# Mutating a minibinder against a firefly odorant-binding protein

The target is general odorant-binding protein 99b-like, from *Photinus pyralis*.

Target sequence: MRFIIFLLYIFIVKSHSQRIPEDIQVAWKIITKPYHNACVMESHIDPYLAENWVRDFHMPDTPAFGCFIKCLYLNLNFMKPDGAFDVHEMVDVAHYMPHDLARICLKDIDVEKNHCKRSYKLGTCIVNSLVV

Starting binder sequence: PPFDREEFEEILSRAANFPSFNVEELPELLPAIRSFMPPLFEYNRRHHGNRDAIAKAAALLFIYLAVRKRYRRLAAA

Modelled complex:
């Protein structure tokens, strides 16, 4: 019994060690590079978090993180000024993202009107579906 | 790989020369570059971070975005 519990514990811990695929990490850095510094400054996000959250798979539910993501989405034309999202633009630029995933994740945020929180919810929905 | 290596290398070579293309060639180039991205990323995920394949995907993405930006700027004029 104790040996079996130890093996189950190791399996559970291993299955909770999720990462964003490296090719997606590289793609996201290329896509966001032109806007990174401006969005760090605008959102007041910790620069270390802004630089490394994809590598570390760390998406804190804070206003600074949400507004950093929102700033990126606006500059990429993924989000319009009224908070609506352009699925075609998102999929064309972030080509690793299935169109159906984008549409599913957008339904989950319909009730959220704060643009930073909308962006956080969309981003976490997409990333959580892509981790391995 | 889930794609023809020779065909991939040819399109990468063509894409690297995009600044010499006239505007009428850009609409053909964009779909050609775009068509390789999904299978290349799928290959990379299945084959656990092959560094050469990741670098090629990054190069294609960078070039795709540059070509698309040029085309959209000219088409909006």
């Amino acid at each position: 019994m104790r040996f079996i519990i130890f093996l189950l514990y190791i399996f559970i811990v291993k299955s909770h060690s999720q990462r964003i695929p490296e090719d997606i990490q590289v793609a996201w850095k290329i896509i966001t590079k032109p806007y990174h510094n401006a969005c760090v400054m605008e959102s007041h996000i910790d620069p270390y978090l802004a630089e490394n959250w994809v590598r570390d798979f760390h998406m804190p539910d804070t206003p600074a993180f949400g507004c950093f993501i929102k700033c990126l989405y606006l500059n990429l034309n993924f989000m319009k000024p009224d908070g609506a999202f352009d699925v075609h633009e998102m999929v064309d630029v972030a080509h690793y993202m299935p169109h159906d995933l984008a549409r599913i994740c957008l339904k989950d945020i319909d009730v959220e009107k704060n643009h930073c929180k909308r962006s956080y919810k969309l981003g976490t929905c997409i990333v959580n579906s892509l981790v391995v | 790989p889930p794609f023809d290596r020779e065909e991939f290398e040819e399109i990468l070579s063509r894409a690297a020369n995009f600044p010499s293309f006239n505007v009428e060639e850009l609409p053909e180039l964009l779909p050609a570059i775009r068509s390789f991205m999904p299978p290349l990323f799928e290959y990379n995920r299945r084959h656990h971070g092959n560094r050469d394949a990741i670098a090629k995907a990054a190069a294609l993405l960078f070039i795709y975005l540059a070509v698309r930006k040029r085309y959209r700027r000219l088409a909006a004029a």

All structures and outcomes here are computed predictions, plausible but untested by experiment.

## Mutant 1

Q: What do P38Y and N44Q in the binder's helix 2 do, together with K69A in helix 3?

A: The modelled interaction gets stronger, and this mutant becomes the current lead. Y38 rests against target H95, whereas proline had no lasting contact. Q44 stays against target D23 and adds a hydrogen bond, perhaps through its longer reach. Position 69 has no steady partner either way. The gain comes even though binder R34 and M37 leave target H95, and R34 loses its hydrogen bond to the target's V91 backbone. No single mutation can be credited.

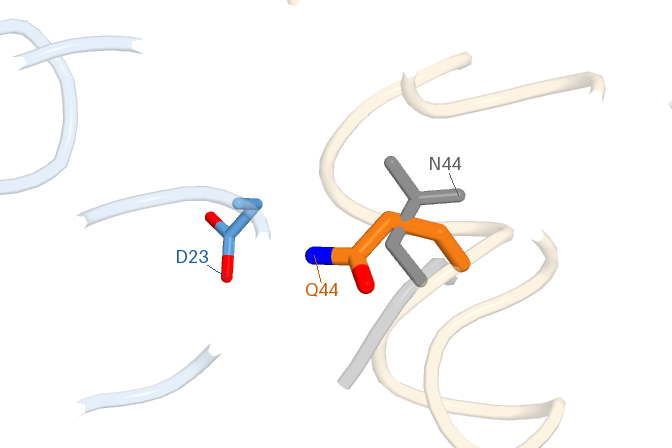
N44Q beside target D23, with the old side chain gray, the new one orange and the target blue. Here and below, any dashes link polar atoms that lie close in one sampled model; some don't hold up in repeat predictions, and the text doesn't count them.

## Mutant 2

Q: How does the current lead respond to I63A, Y64F and R72K, all in helix 3?

A: Predicted binding weakens greatly. In the lead, Y64 hydrogen-bonds to target D92, R72 forms a salt bridge with target E89, and I63 has no steady partner. The mutations remove the hydroxyl, shorten the cation and trim a hydrophobic side chain. The mutant cannot be placed reliably on the target, so the cause is unclear.

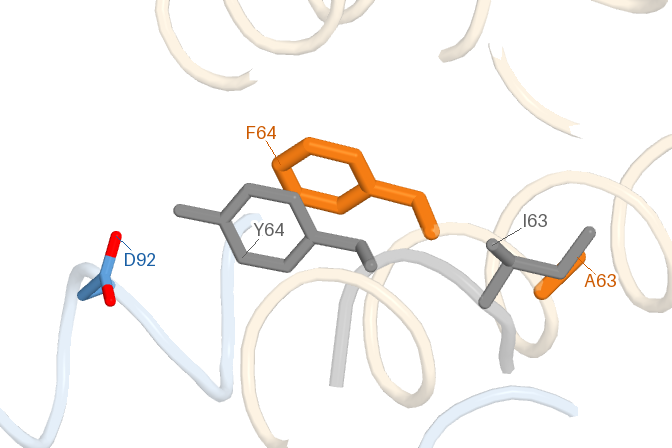
Y64F and I63A overlaid on the lead's pose, near target D92.

## Mutant 3

Q: What happens with Y38N, R51H and R68H?

A: The modelled interaction becomes much weaker, with no dependable arrangement. Binder R68 had paired with target E89 and D92, which a shorter, mostly neutral histidine would probably struggle to do. Y38N also removes the ring lying on target H95, while R51, in helix 3, had no regular contact to lose.

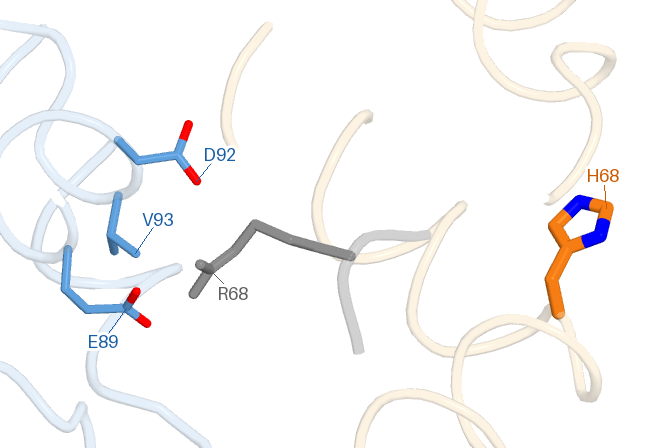
R68H superimposed on the lead's pose, with target E89, D92 and V93.

## Mutant 4

Q: What comes of F41Y, A58P and Y64R?

A: They are predicted to weaken binding sharply, leaving the placement uncertain. Binder A58 only grazes target V26 and I30, but proline there could distort helix 3. F41Y adds a hydroxyl to a ring lying against target D23 and H95. Arginine at 64 might suit target D92, but any benefit is hidden in this combination.

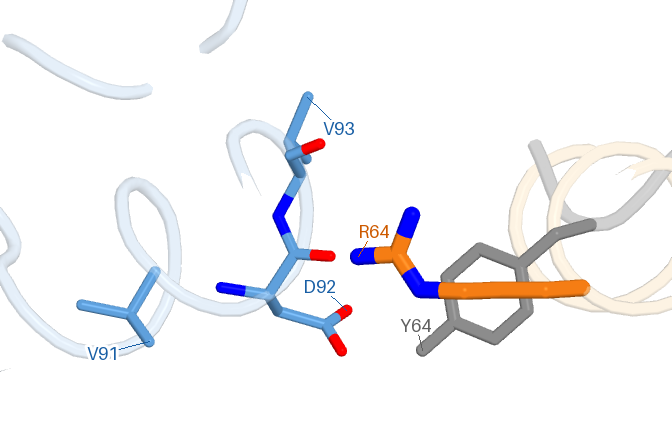
Y64R set on the lead's pose, alongside target V91, D92 and V93.

## Mutant 5

Q: How do Y38K, R45K and L61I fare?

A: Expected binding falls steeply, and no clear docking emerges. Y38K gives up the aromatic contact with target H95, and R45K alters the helix 2 salt bridge to target D23. Binder L61, in helix 3, sits against target A27 and I30, where isoleucine, branching nearer the backbone, may fit differently.

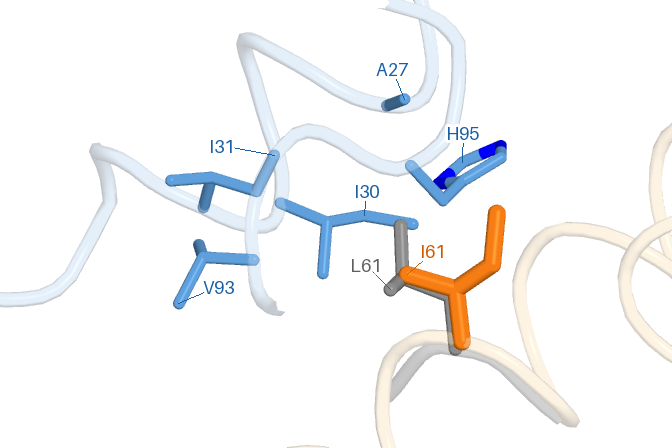
L61I overlaid on the lead's pose, among target A27, I30, I31, V93 and H95.

## Mutant 6

Q: What if M37L accompanies R45K and Y64F?

A: The computed interaction is far weaker, and its geometry is unresolved. Binder M37 has no persistent target contact in the lead. Lysine at 45 keeps the charge facing target D23 but lacks arginine's broad hydrogen-bonding group, which may matter. F64 cannot hydrogen-bond to target D92, though nothing here shows that this causes the drop.

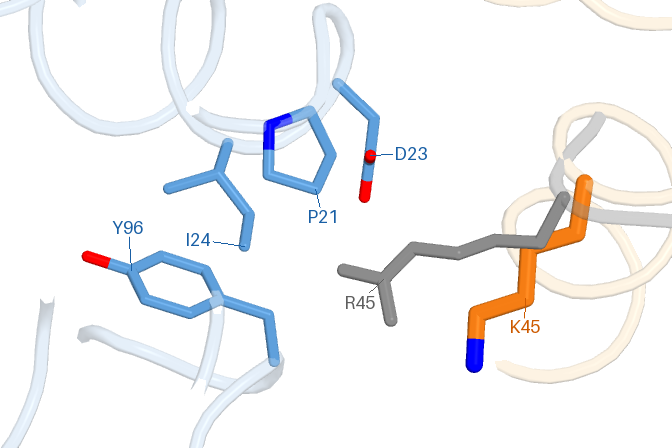
R45K placed on the lead's pose, near target P21, D23, I24 and Y96.

## Mutant 7

Q: What is the effect of Q44R, L61M and R68K?

A: Binding is predicted to weaken greatly, with no trustworthy new contacts to inspect. Q44R replaces the amide bonded to target D23, L61M puts a more flexible chain against target A27 and I30, and R68K shortens the partner of target E89 and D92. Matching charge or greasiness alone appears insufficient for at least one of these sites.

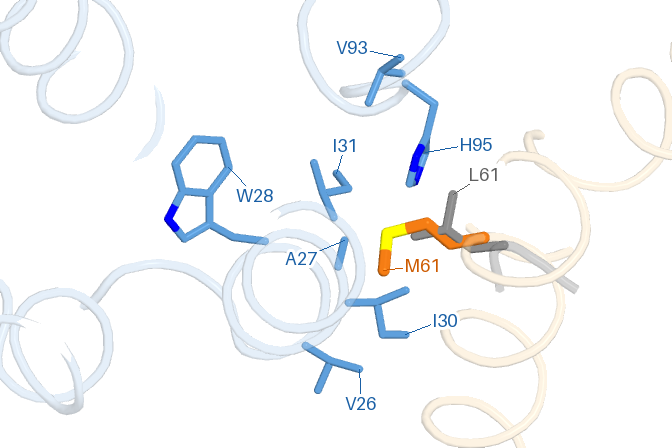
L61M on the lead's pose, with target residues including A27, I30 and I31.

## Mutant 8

Q: Where do R34F, A58L and L65E take the design?

A: The modelled interaction gets much weaker and loses its defined orientation. R34F removes a helix 2 salt bridge to target D92, and A58L adds bulk near target V26 and I30. L65E puts a charge where leucine lay against target I31 and V93, probably a poor match for those nonpolar side chains.

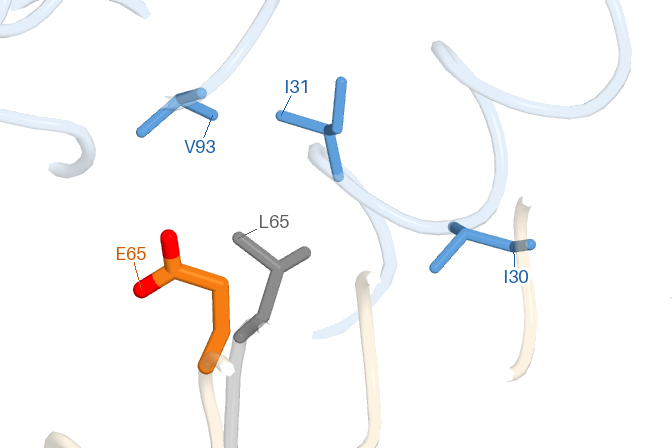
L65E superimposed on the lead's pose, facing target I30, I31, L76 and V93.

## Mutant 9

Q: What do R45K, L61I and Y64F do together?

A: They produce a large drop in predicted binding. Each is chemically modest, yet they alter the contacts with target D23, with A27 and I30, and with D92, respectively. All have appeared before, never alone, and without a reliable complex their effects cannot be separated.

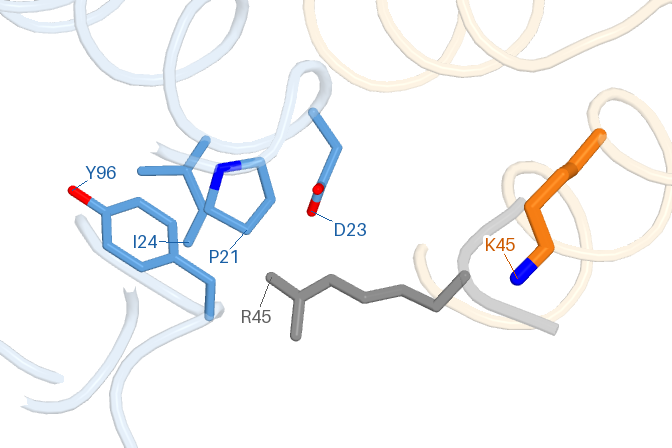
R45K overlaid on the lead's pose, beside target P21, D23, I24 and Y96.

## Mutant 10

Q: How does the binder take F41S, R45H and L65K?

A: Its modelled interaction weakens severely, with no settled position on the target. Serine is probably too small to cover target D23 and H95 as F41 did, and histidine is unlikely to keep the salt bridge to D23. K65 brings a positive charge to the greasy patch at target I31 and V93.

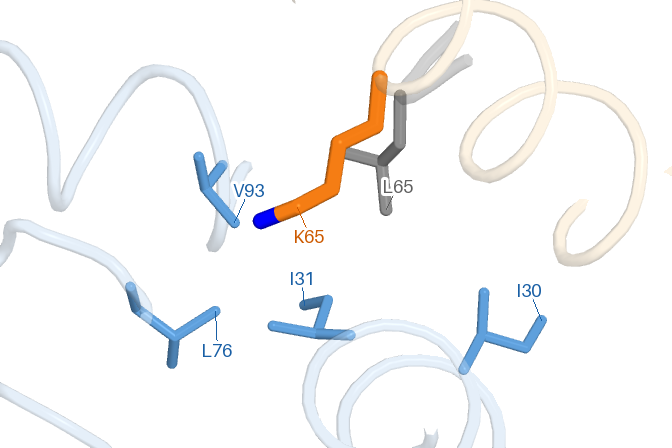
L65K set on the lead's pose, near target I30, I31, L76 and V93.

## Mutant 11

Q: What follows from Y38R, Q44L and Y64F?

A: Much weaker binding is predicted, and the binding mode is uncertain. Leucine cannot make the hydrogen bond from Q44 to target D23, and arginine replaces the ring against target H95. Either could contribute, though the hydroxyl facing target D92 disappears at the same time.

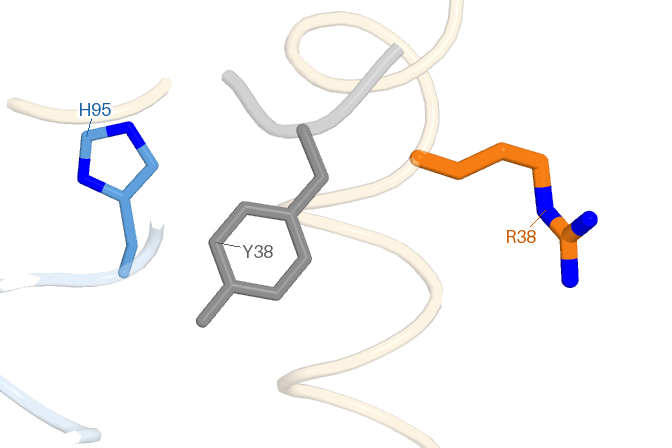
Y38R placed on the lead's pose, next to target H95.

## Mutant 12

Q: What about Q44H, G49H and R68E?

A: The computed interaction gets far weaker, yielding no convincing complex. R68E reverses the charge facing target E89 and D92, plausibly turning attraction into repulsion. Q44H changes the hydrogen-bond partner of target D23, and G49H enlarges a loop glycine that only brushed target E22.

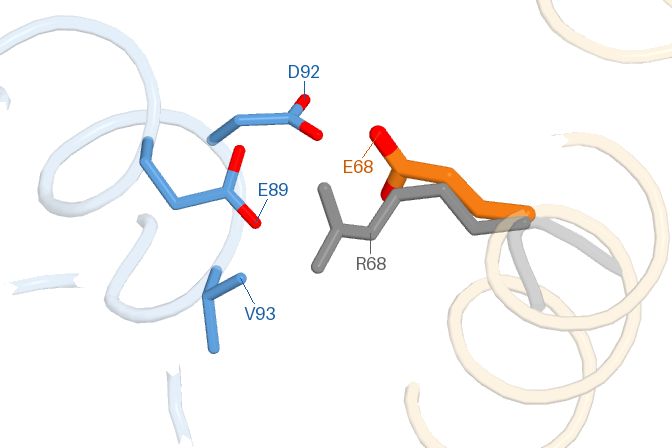
R68E overlaid on the lead's pose, opposite target E89, D92 and V93.

## Mutant 13

Q: How do F41H, R45I and G49A turn out?

A: They are predicted to weaken binding substantially, and the new contacts are unknown. Isoleucine cannot form the salt bridge from R45 to target D23, and histidine offers target D23 and H95 a smaller, more polar ring. G49A may also restrict the binder's loop near target E22.

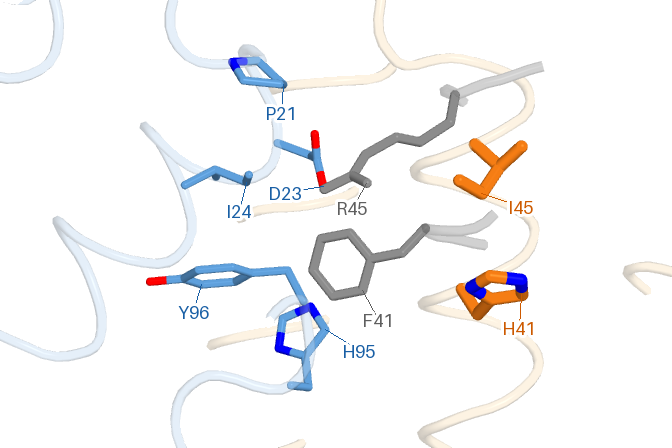
R45I and F41H on the lead's pose, with target P21, D23, I24, H95 and Y96.

## Mutant 14

Q: What results from Y38E, F41D and R45M, all in helix 2?

A: Modelled binding drops steeply, with no clear fit. Both rings against target H95 are gone, as is the cation paired with target D23. The helix face also turns acidic, which may repel that aspartate.

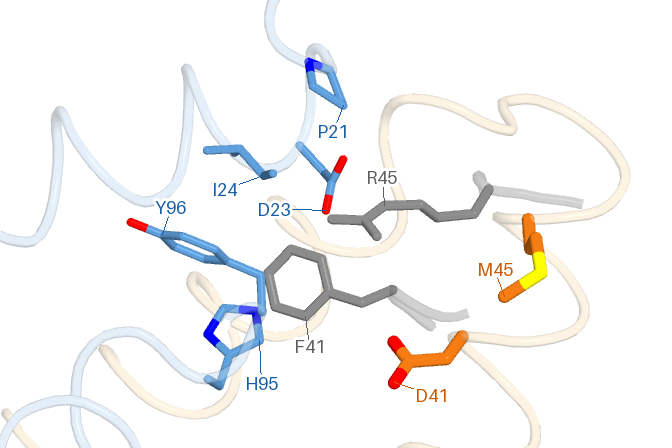
R45M and F41D superimposed on the lead's pose, near target P21, D23, I24, H95 and Y96.

## Mutant 15

Q: What changes with Q44E, R45A and R72Q?

A: The modelled interaction is much weaker and poorly defined. R45A and R72Q remove the charges that paired with target D23 and E89. Q44E puts an acid where an amide bonded to target D23, so repulsion may compound the lost attraction.

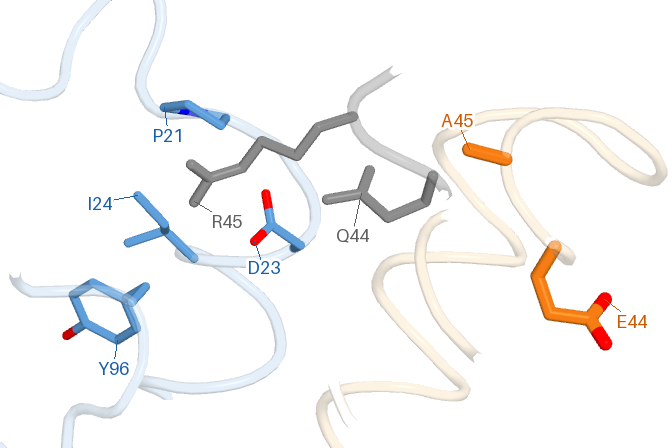
R45A and Q44E set on the lead's pose, beside target P21, D23, I24 and Y96.

## Mutant 16

Q: What do F8Y in helix 1 and F62E and Y64F in helix 3 bring?

A: They are predicted to strengthen binding greatly, making this mutant the current lead. Position 8 has no steady target contact before or after. E62 lies against target I30 as phenylalanine did, perhaps using its carbon stem. F64 loses the hydrogen bond to target D92 and now only skims it, so that bond is dispensable in this setting.

Elsewhere, binder R34 gains a hydrogen bond to the target's D92 backbone. Binder Q44 bonds to target E22 and no longer rests on D23, binder I54 leaves target E22, and binder L65 trades target V93 for I30. This suggests a small repositioning, but the contacts do not reveal which mutation drives the gain.

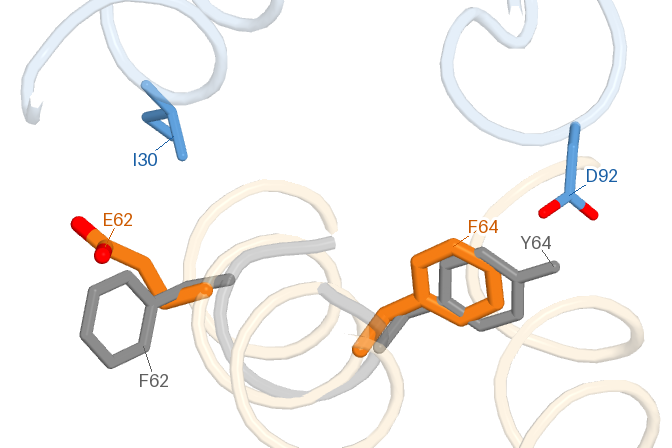
F62E and Y64F with target I30 and D92.

## What this target wants from a binder

Mutant 16 is the best design overall, with far stronger predicted binding than the start. It carries F8Y, P38Y, N44Q, F62E, Y64F and K69A.

Final binder sequence: PPFDREEYEEILSRAANFPSFNVEELPELLPAIRSFMYPLFEYQRRHHGNRDAIAKAAALLEIFLAVRARYRRLAAA

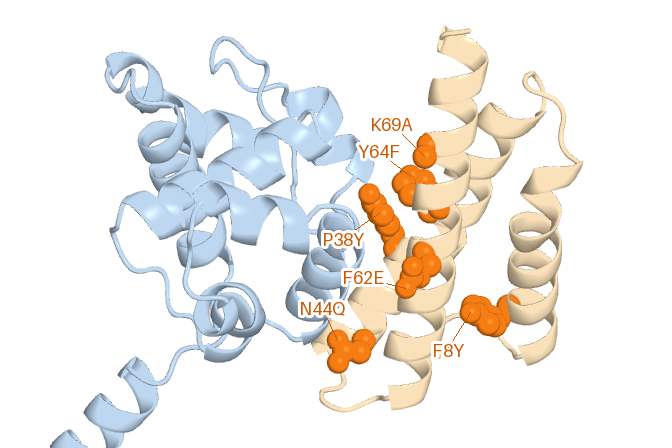
The final complex, with the target pale blue, the binder pale orange and side chains that differ from the start as orange spheres.

Because mutations always came in groups, preferences at single positions are inferences. The predictions favor arginines facing the target's acids: binder R34 at D92, R45 at D23, R68 at E89 and D92, and R72 at E89. They favor aromatic Y38 and F41 against target H95, and nonpolar I54, L61 and L65 along target V26, A27, I30 and I31. Polar Q44 and H48 supply hydrogen bonds to target E22 and R19. Binder position 62 can take glutamate and 64 can do without its hydroxyl, at least together and alongside Y8.

The predictions disfavor combinations that put acids near target D23, E89 or D92, a charge at binder position 65, or proline in helix 3, as well as those that strip the helix 2 rings. Even mild swaps at binder R45, L61, R68 and R72 appear only in mutants with much weaker predicted binding.